Designing an antibody Fv against an ESAT-6-like protein

Target, an ESAT-6-like protein from Bacillales: MAIEGISISLGEVSKTAGTIRTLNNSLSDRLDQIMKAMNDLESTWSSDASTTIRNKFNSLSPRFKEYYQVVDSYASFLDTTVTNYDTAETQINNNASAFK

Starting Fv, numbered sequentially along each chain: VH: QVQLVQSGAEVKKPGSSVKVSCKSSGGSYSNVYVSWVRQAPGQGLDWMGGIYLSDGAPAYAQKFQGRVTISADIFSNTAYMELNSLTSEDTAVYFCARYNYGFSSEKIHVWGQGTTVTVSS VL: QSALTQPPAVSGTPGQRVTISCSGSDSDFEGALVNWYQQFPGTAPKLLIYSDILRSSVVPDRFSGSKSGTSASLAISGLQSEDEAEYYCAALDAYLNTSVFGGGTQLTVL

Structure prediction before any mutation:
């Protein structure tokens, strides 16, 4: 039903925001797991090459944080109330265009 | 320092409802998830549901679906859990737990002090 | 939603290394993140390990977590008398945004 579809669509947007937040946070945690695994290996096996690769991976952390923040902002925007629906659509377009 | 302060103990009659509050203070209020977990006397932990404090859609355990309502008020940084159609088997300590999602070392996890709900006739 | 399986009790002596197991079905563990909690009588639980292996900030490094297949473990090295508590695992389904606890394990320090 079209009327039911409109109501379901708003409810699905809110549920999708929660899913995006949880997946984004899970991804952040898995990046932390990778970091821990690489650092744990250094304590048992280390070389110039393995140290260089680990340092380069660690230097990507600010980039990962930037992506995390963009996705989190998108989820927060989706939580916007009905009264800001047109503004919410404009903000979604701006956040999506910031992905590179 | 992050704190969770829950509303006080409640004594309820069967068939009634209870609404427990969980006020968050300190730290960042963005990207905060609040879980509700109960523990009956002598029993283990039982996850009920959760919500992002920014007022996202709540998630519920199947066991409580239809009886529990979880909500949040971003302006007061308070989460709520309302449990309907109480029976004596709902006698438990009800905890809220806050997880500050963030990146790497920004994550914090704290629990409220618990709210004892006693359901008796 | 089934509880995860934990042994009801484990014991050890000071200085020992003990492990507490946590197991579930493939559906409980597929894509899930496992947390571990410590609870003393009359108090709220405390997070020890999150996301399978990550230690919460004030937790001593003698606590460690691991996960393999449909099983997870909490290891406590250098066992101390203050470690005597109830320990719970929980599996968090990141896609459904739900979680489930294990039945709990009482650790006794002899």
């Amino acid at each position: 039903m079209a009327i039911e579809g409109i109501s379901i669509s708003l409810g699905e947007v809110s549920k999708t925001a929660g899913t995006i937040r949880t997946l984004n946070n899970s991804l952040s945690d898995r990046l932390d797991q990778i970091m821990k695994a690489m650092n744990d290996l250094e304590s048992t096996w280390s070389s110039d090459a393995s140290t260089t690769i680990r340092n380069k991976f660690n230097s990507l952390s600010p980039r990962f944080k930037e992506y995390y923040q963009v996705v989190d902002s998108y989820a927060s925007f989706l939580d916007t109330t009905v009264t800001n629906y047109d503004t919410a659509e404009t903000q979604i377009n701006n956040n999506a265009s910031a992905f590179k | 320092q992050v704190q969770l302060v829950q509303s006080g103990a409640e004594v309820k009659k069967p068939g009634s409802s209870v609404k427990v509050s969980c006020k968050s203070s300190g730290g960042s209020y963005s990207n905060v998830y609040v879980s509700w977990v109960r523990q009956a006397p002598g029993q283990g932990l039982d996850w009920m549901g959760g919500i992002y404090l920014s007022d996202g859609a709540p998630a519920y355990a199947q066991k409580f679906q239809g009886r529990v309502t979880i909500s949040a008020d971003i302006f007061s940084n308070t989460a709520y859990m309302e449990l309907n159609s109480l029976t004596s088997e709902d006698t438990a300590v009800y905890f809220c737990a806050r997880y500050n999602y963030g990146f790497s070392s920004e994550k914090i996890h704290v629990w409220g002090q618990g709210t004892t709900v006693t359901v008796s006739s | 939603q089934s509880a995860l399986t934990q042994p009801p009790a484990v014991s050890g002596t000071p200085g020992q290394r003990v492990t507490i197991s946590c197991s579930g079905s493939d559906s409980d563990f597929e894509g899930a993140l496992v947390n571990w909690y410590q609870q003393f009588p009359g108090t709220a639980p405390k997070l020890l390990i999150y996301s399978d292996i990550l230690r919460s900030s004030v937790v001593p490094d003698r606590f460690s977590g691991s996960k393999s297949g449909t099983s997870a473990s909490l290891a406590i090295s250098g066992l101390q008398s203050e470690d005597e508590a109830e320990y719970y695992c929980a599996a968090l389904d990141a896609y459904l945004n739900t979680s489930v606890f294990g039945g709990g394990t009482q650790l006794t320090v002899l």

All structures and binding outcomes here are computed predictions, not measurements.

1. Heavy-chain G102, in CDR-H3, hydrogen-bonds through its backbone to the target's S28 and Y68. What does G102A do to the starting design, our reference? Prediction: The mutation is tolerated, with no gain, and is not kept. Alanine only grazes those residues, but heavy-chain S104 gains a backbone hydrogen bond to S28, perhaps compensating.

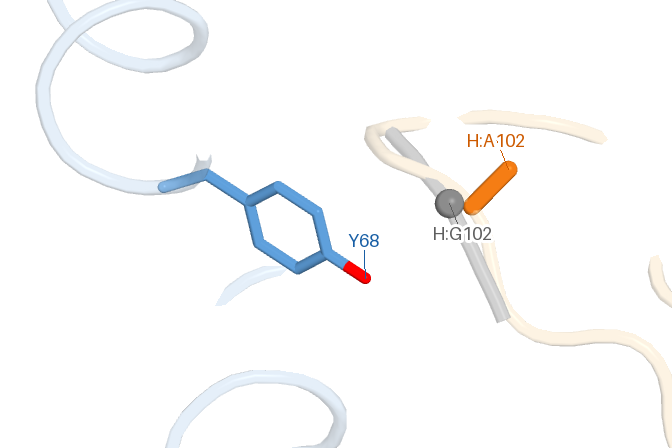
Heavy-chain G102A beside target Y68, with the old side chain gray, the new one orange and target residues blue. Throughout, dashed lines are the polar contacts of just the one model drawn; the text counts only contacts that most of the models share.

2. Light-chain S51, in CDR-L2, rests against the target's D29 and hydrogen-bonds to it, while its backbone bonds to Q33. How does S51N fare? Prediction: It is damaging, and the candidate has no reliable pose. Asparagine may be too long for this close polar contact.

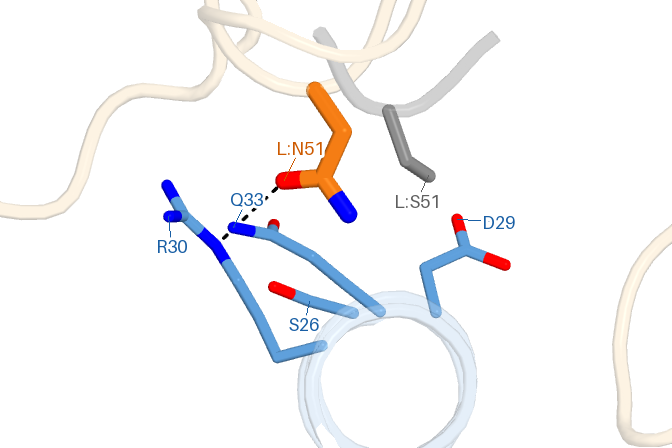
Light-chain S51N with target S26, D29, R30 and Q33.

3. Heavy-chain N31, in CDR-H1, hydrogen-bonds to the target's N25, Y68 and D72, and heavy-chain S54, in CDR-H2, to R21. What follows from N31M with S54F? Prediction: The pair is damaging and leaves the pose uncertain. Hydrophobic side chains probably leave those polar partners unsatisfied, though neither mutation can be blamed individually.

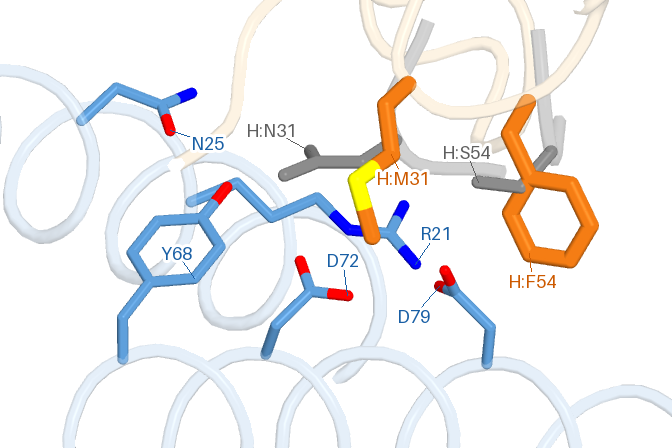
Heavy-chain N31M and S54F with target R21, N25, Y68, D72 and D79.

4. Heavy-chain Y52, in CDR-H2, lies against the target's G18 and R21 and hydrogen-bonds to T22. What about Y52D? Prediction: This is severely damaging, and no dependable pose emerges. Aspartate could attract R21, but probably cannot replace the ring's broad contact with the helix.

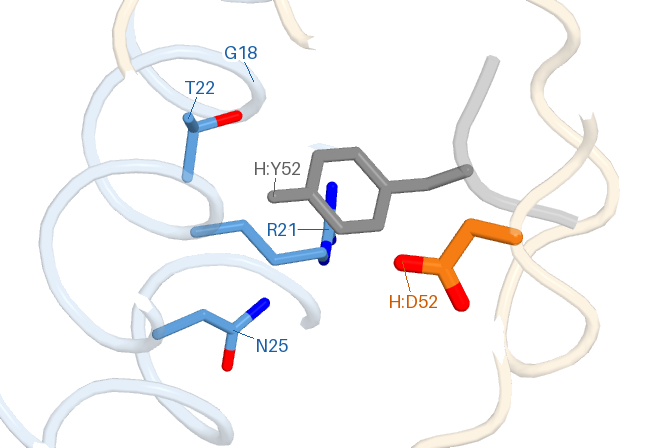
Heavy-chain Y52D with target G18, R21, T22 and N25.

5. Heavy-chain S104, in CDR-H3, only brushes the target's S28 and D32. What if S104R accompanies heavy-chain Y52D, which replaces the ring over G18 and R21? Prediction: The combination is tolerated, merely matching the reference, and is not kept. Heavy-chain D52 hardly reaches R21, which now pairs with heavy-chain D55. R104 forms a salt bridge with the target's D32, packs against M35 and hydrogen-bonds to S28 and S61. Since Y52D alone fares so poorly, arginine appears to offset the loss.

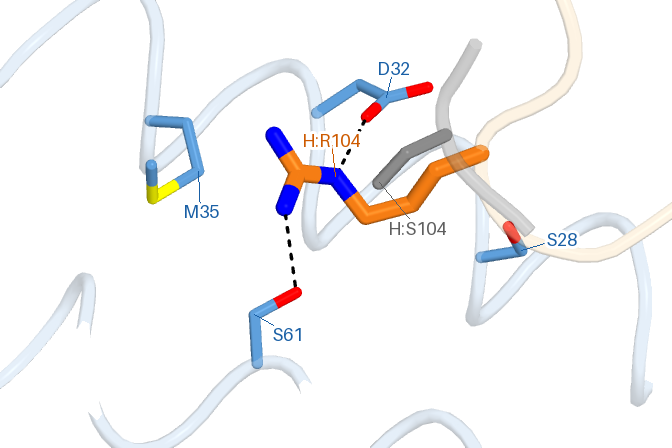
Heavy-chain S104R with target S28, D32, M35 and S61.

6. Light-chain Y50, a framework residue, leans on the target's D29. What is the effect of Y50D? Prediction: The mutation is damaging, with no trustworthy pose. It likely trades useful packing for repulsion from the target's acidic D29 and D32.

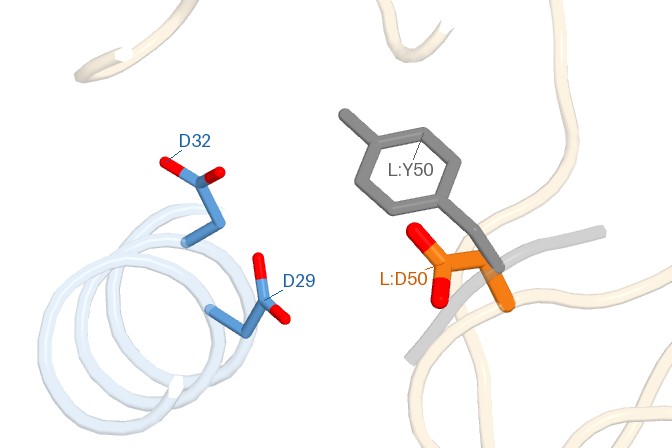
Light-chain Y50D with target D29 and D32.

7. Heavy-chain Y52 contacts the target's G18, R21 and T22, while light-chain G31, in CDR-L1, bonds through its backbone to R30. How do heavy-chain Y52W and light-chain G31D fare together? Prediction: They are advantageous, and this candidate becomes the reference. W52 covers G18, R21 and T22, hydrogen-bonding to T22 and the G18 backbone. Light-chain D31 keeps the bond to R30, and heavy-chain S104 gains a backbone bond to S28. A broader ring and an acid near arginine could each help, but their contributions cannot be separated.

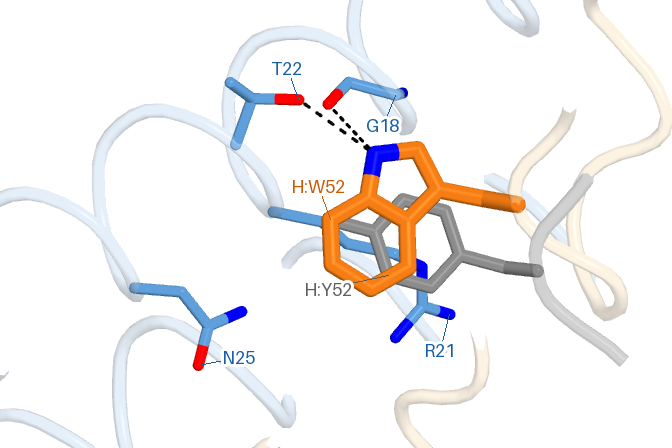
Heavy-chain Y52W with target G18, R21, T22 and N25.

8. Heavy-chain G102 now only skims the target's N25, S28 and Y68, while heavy-chain F103 nestles against F64, K65 and Y68. What comes of G102R with F103Y? Prediction: Together they are damaging. R102 finds no lasting partner, Y103 loses the target's F64, and heavy-chain S104 loses its hydrogen bonds to S28 and D32. Either mutation might displace the loop.

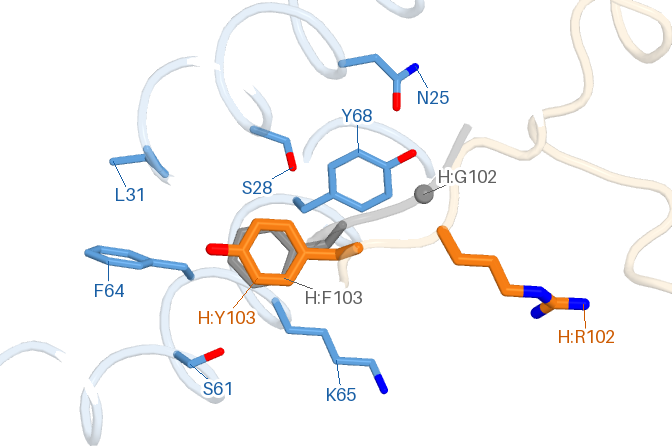
Heavy-chain F103Y and G102R with target N25, S28, L31, S61, F64, K65 and Y68.

9. Heavy-chain N31 bonds to the target's N25, Y68 and D72, which heavy-chain G102 sits near or lightly touches. What happens with N31H plus G102T? Prediction: This pairing is damaging. H31 retains only D72, T102 makes glancing contact, and heavy-chain S104 again lets go of S28 and D32. New contacts from heavy-chain Y101 and F103 apparently cannot make up for these losses.

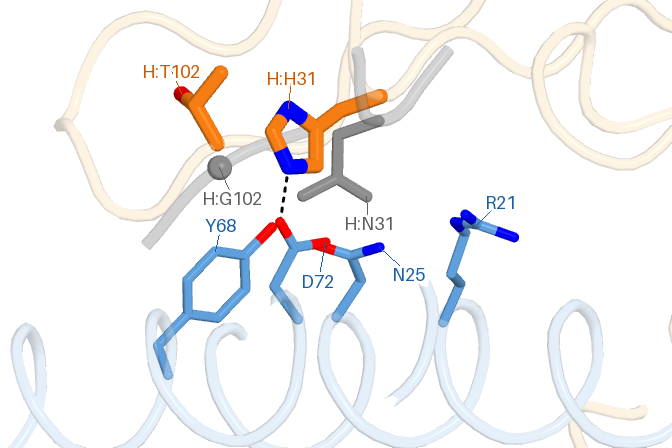
Heavy-chain N31H and G102T with target R21, N25, Y68 and D72.

10. Heavy-chain G102 makes only faint contact with the target's N25, S28 and Y68. What does G102L do alone? Prediction: Leucine is highly damaging. It holds no stable contact, and heavy-chain S104 loses the same bonds. Given that alanine was tolerated earlier, the loop seems to have room here only for a very small residue.

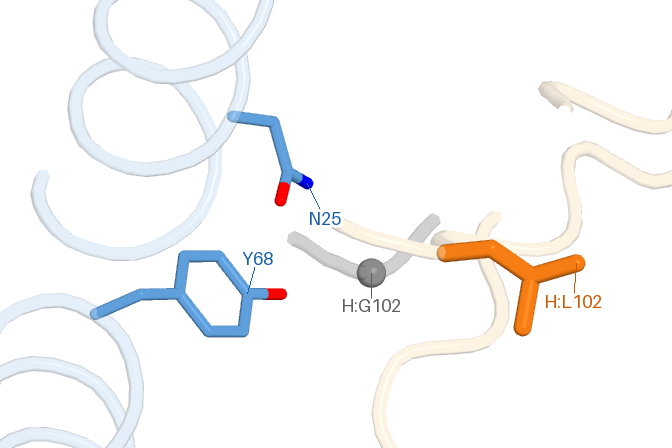
Heavy-chain G102L with target N25 and Y68.

11. Light-chain A32, in CDR-L1, just grazes the target's R30. How does A32D compare? Prediction: It is tolerated but changes little, so the reference stands. The aspartate makes no persistent target contact, suggesting that a nearby opposite charge is not enough without suitable geometry.

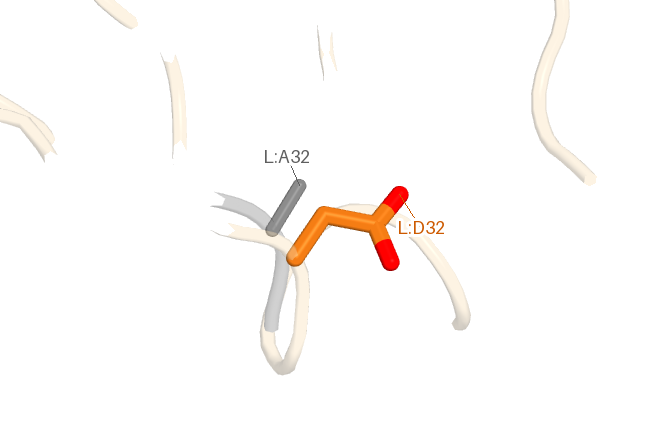
Light-chain A32D, with no target residue close enough to draw.

12. Heavy-chain G56, in CDR-H2, has no regular contact with the target. What does G56L bring? Prediction: The change is severely damaging, and the pose becomes unreliable. Contacts do not explain this; glycine may permit a turn that positions heavy-chain W52 and S54.

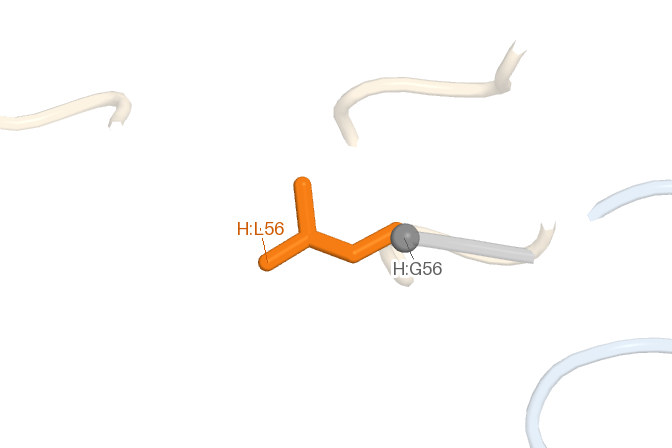
Heavy-chain G56L, laid onto the reference's pose, with no target residue close enough to draw.

13. Heavy-chain K107, in CDR-H3, forms a salt bridge with the target's D29. What is the result of K107R? Prediction: Arginine is advantageous and joins the reference. It keeps the salt bridge and hydrogen-bonds to the backbone of the target's N25, while the heavy-chain G102 backbone also gains a bond to N25. The branched guanidinium group probably serves partners that lysine cannot span.

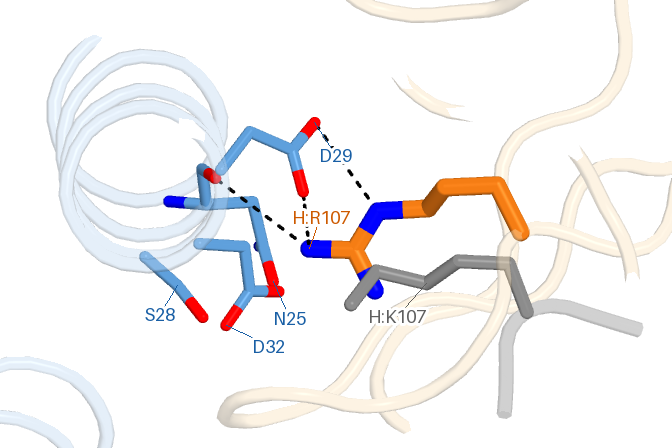
Heavy-chain K107R with target N25, S28, D29 and D32.

14. Light-chain D52, in CDR-L2, hydrogen-bonds to the target's Q33. Where does D52V lead? Prediction: Valine proves strongly damaging. It makes no sustained contact, and light-chain L33 slips off the target's R30, despite new packing around D29. Losing a polar anchor probably shifts the light chain.

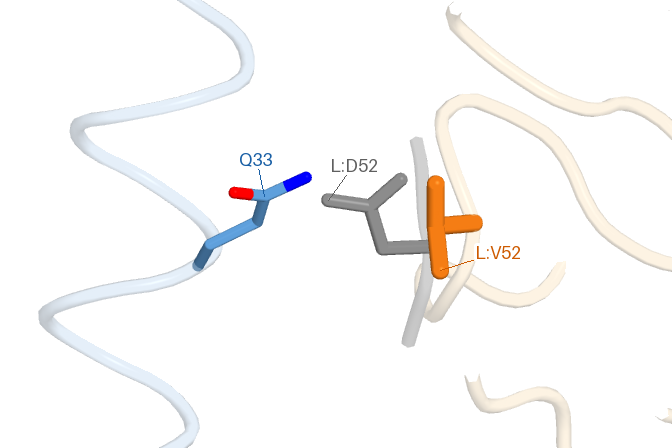
Light-chain D52V with target Q33.

15. Heavy-chain I108, in CDR-H3, makes no consistent target contact. How does I108T turn out? Prediction: The mutation is advantageous and is carried forward. Threonine does not engage the target either, so contacts offer no explanation; an effect on loop shape is possible.

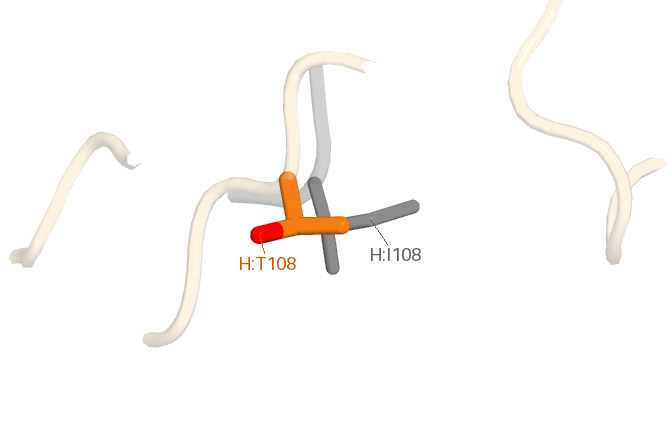
Heavy-chain I108T, with no target residue close enough to draw.

The best design combines heavy-chain Y52W, K107R and I108T with light-chain G31D. It is predicted to be far better than the start, with moderate confidence in its interface.

Final design: VH: QVQLVQSGAEVKKPGSSVKVSCKSSGGSYSNVYVSWVRQAPGQGLDWMGGIWLSDGAPAYAQKFQGRVTISADIFSNTAYMELNSLTSEDTAVYFCARYNYGFSSERTHVWGQGTTVTVSS VL: QSALTQPPAVSGTPGQRVTISCSGSDSDFEDALVNWYQQFPGTAPKLLIYSDILRSSVVPDRFSGSKSGTSASLAISGLQSEDEAEYYCAALDAYLNTSVFGGGTQLTVL

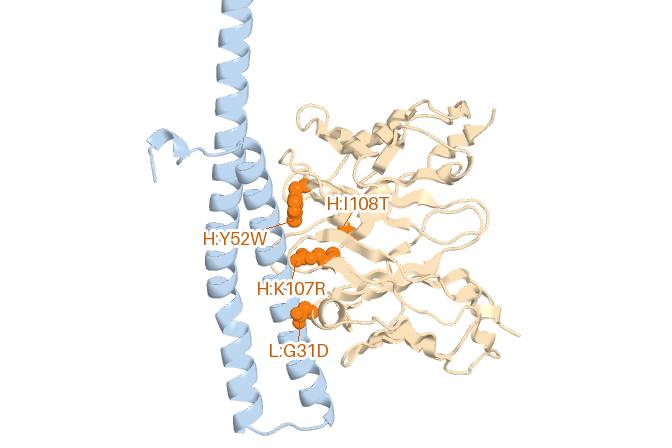
The final complex, with the target pale blue, the binder pale orange and side chains that differ from the start as orange spheres.

The predictions favor a binder that pairs aromatic packing with well-placed polar groups along the target's helices. In the heavy chain, they favor a large ring at 52 over the target's G18, R21 and T22, phenylalanine at 103 against F64, K65 and Y68, and arginine at 107 for D29 and N25. Position 104 suits a hydrogen-bond donor facing S28 and D32. Polar N31 and S54 are best retained, though they were changed only in combinations, and threonine is preferred to isoleucine at 108.

In the light chain, they favor Y50, a small polar S51 beside the target's D29, and D52, which in the final model bonds to Q33 and forms a salt bridge with R30. Light-chain L33, I53 and L54 supply packing along the helix from S26 to K36.

They disfavor bulk at heavy-chain 56 and 102, an acid at light-chain 50, and hydrophobic replacements for residues that make the interface's hydrogen bonds.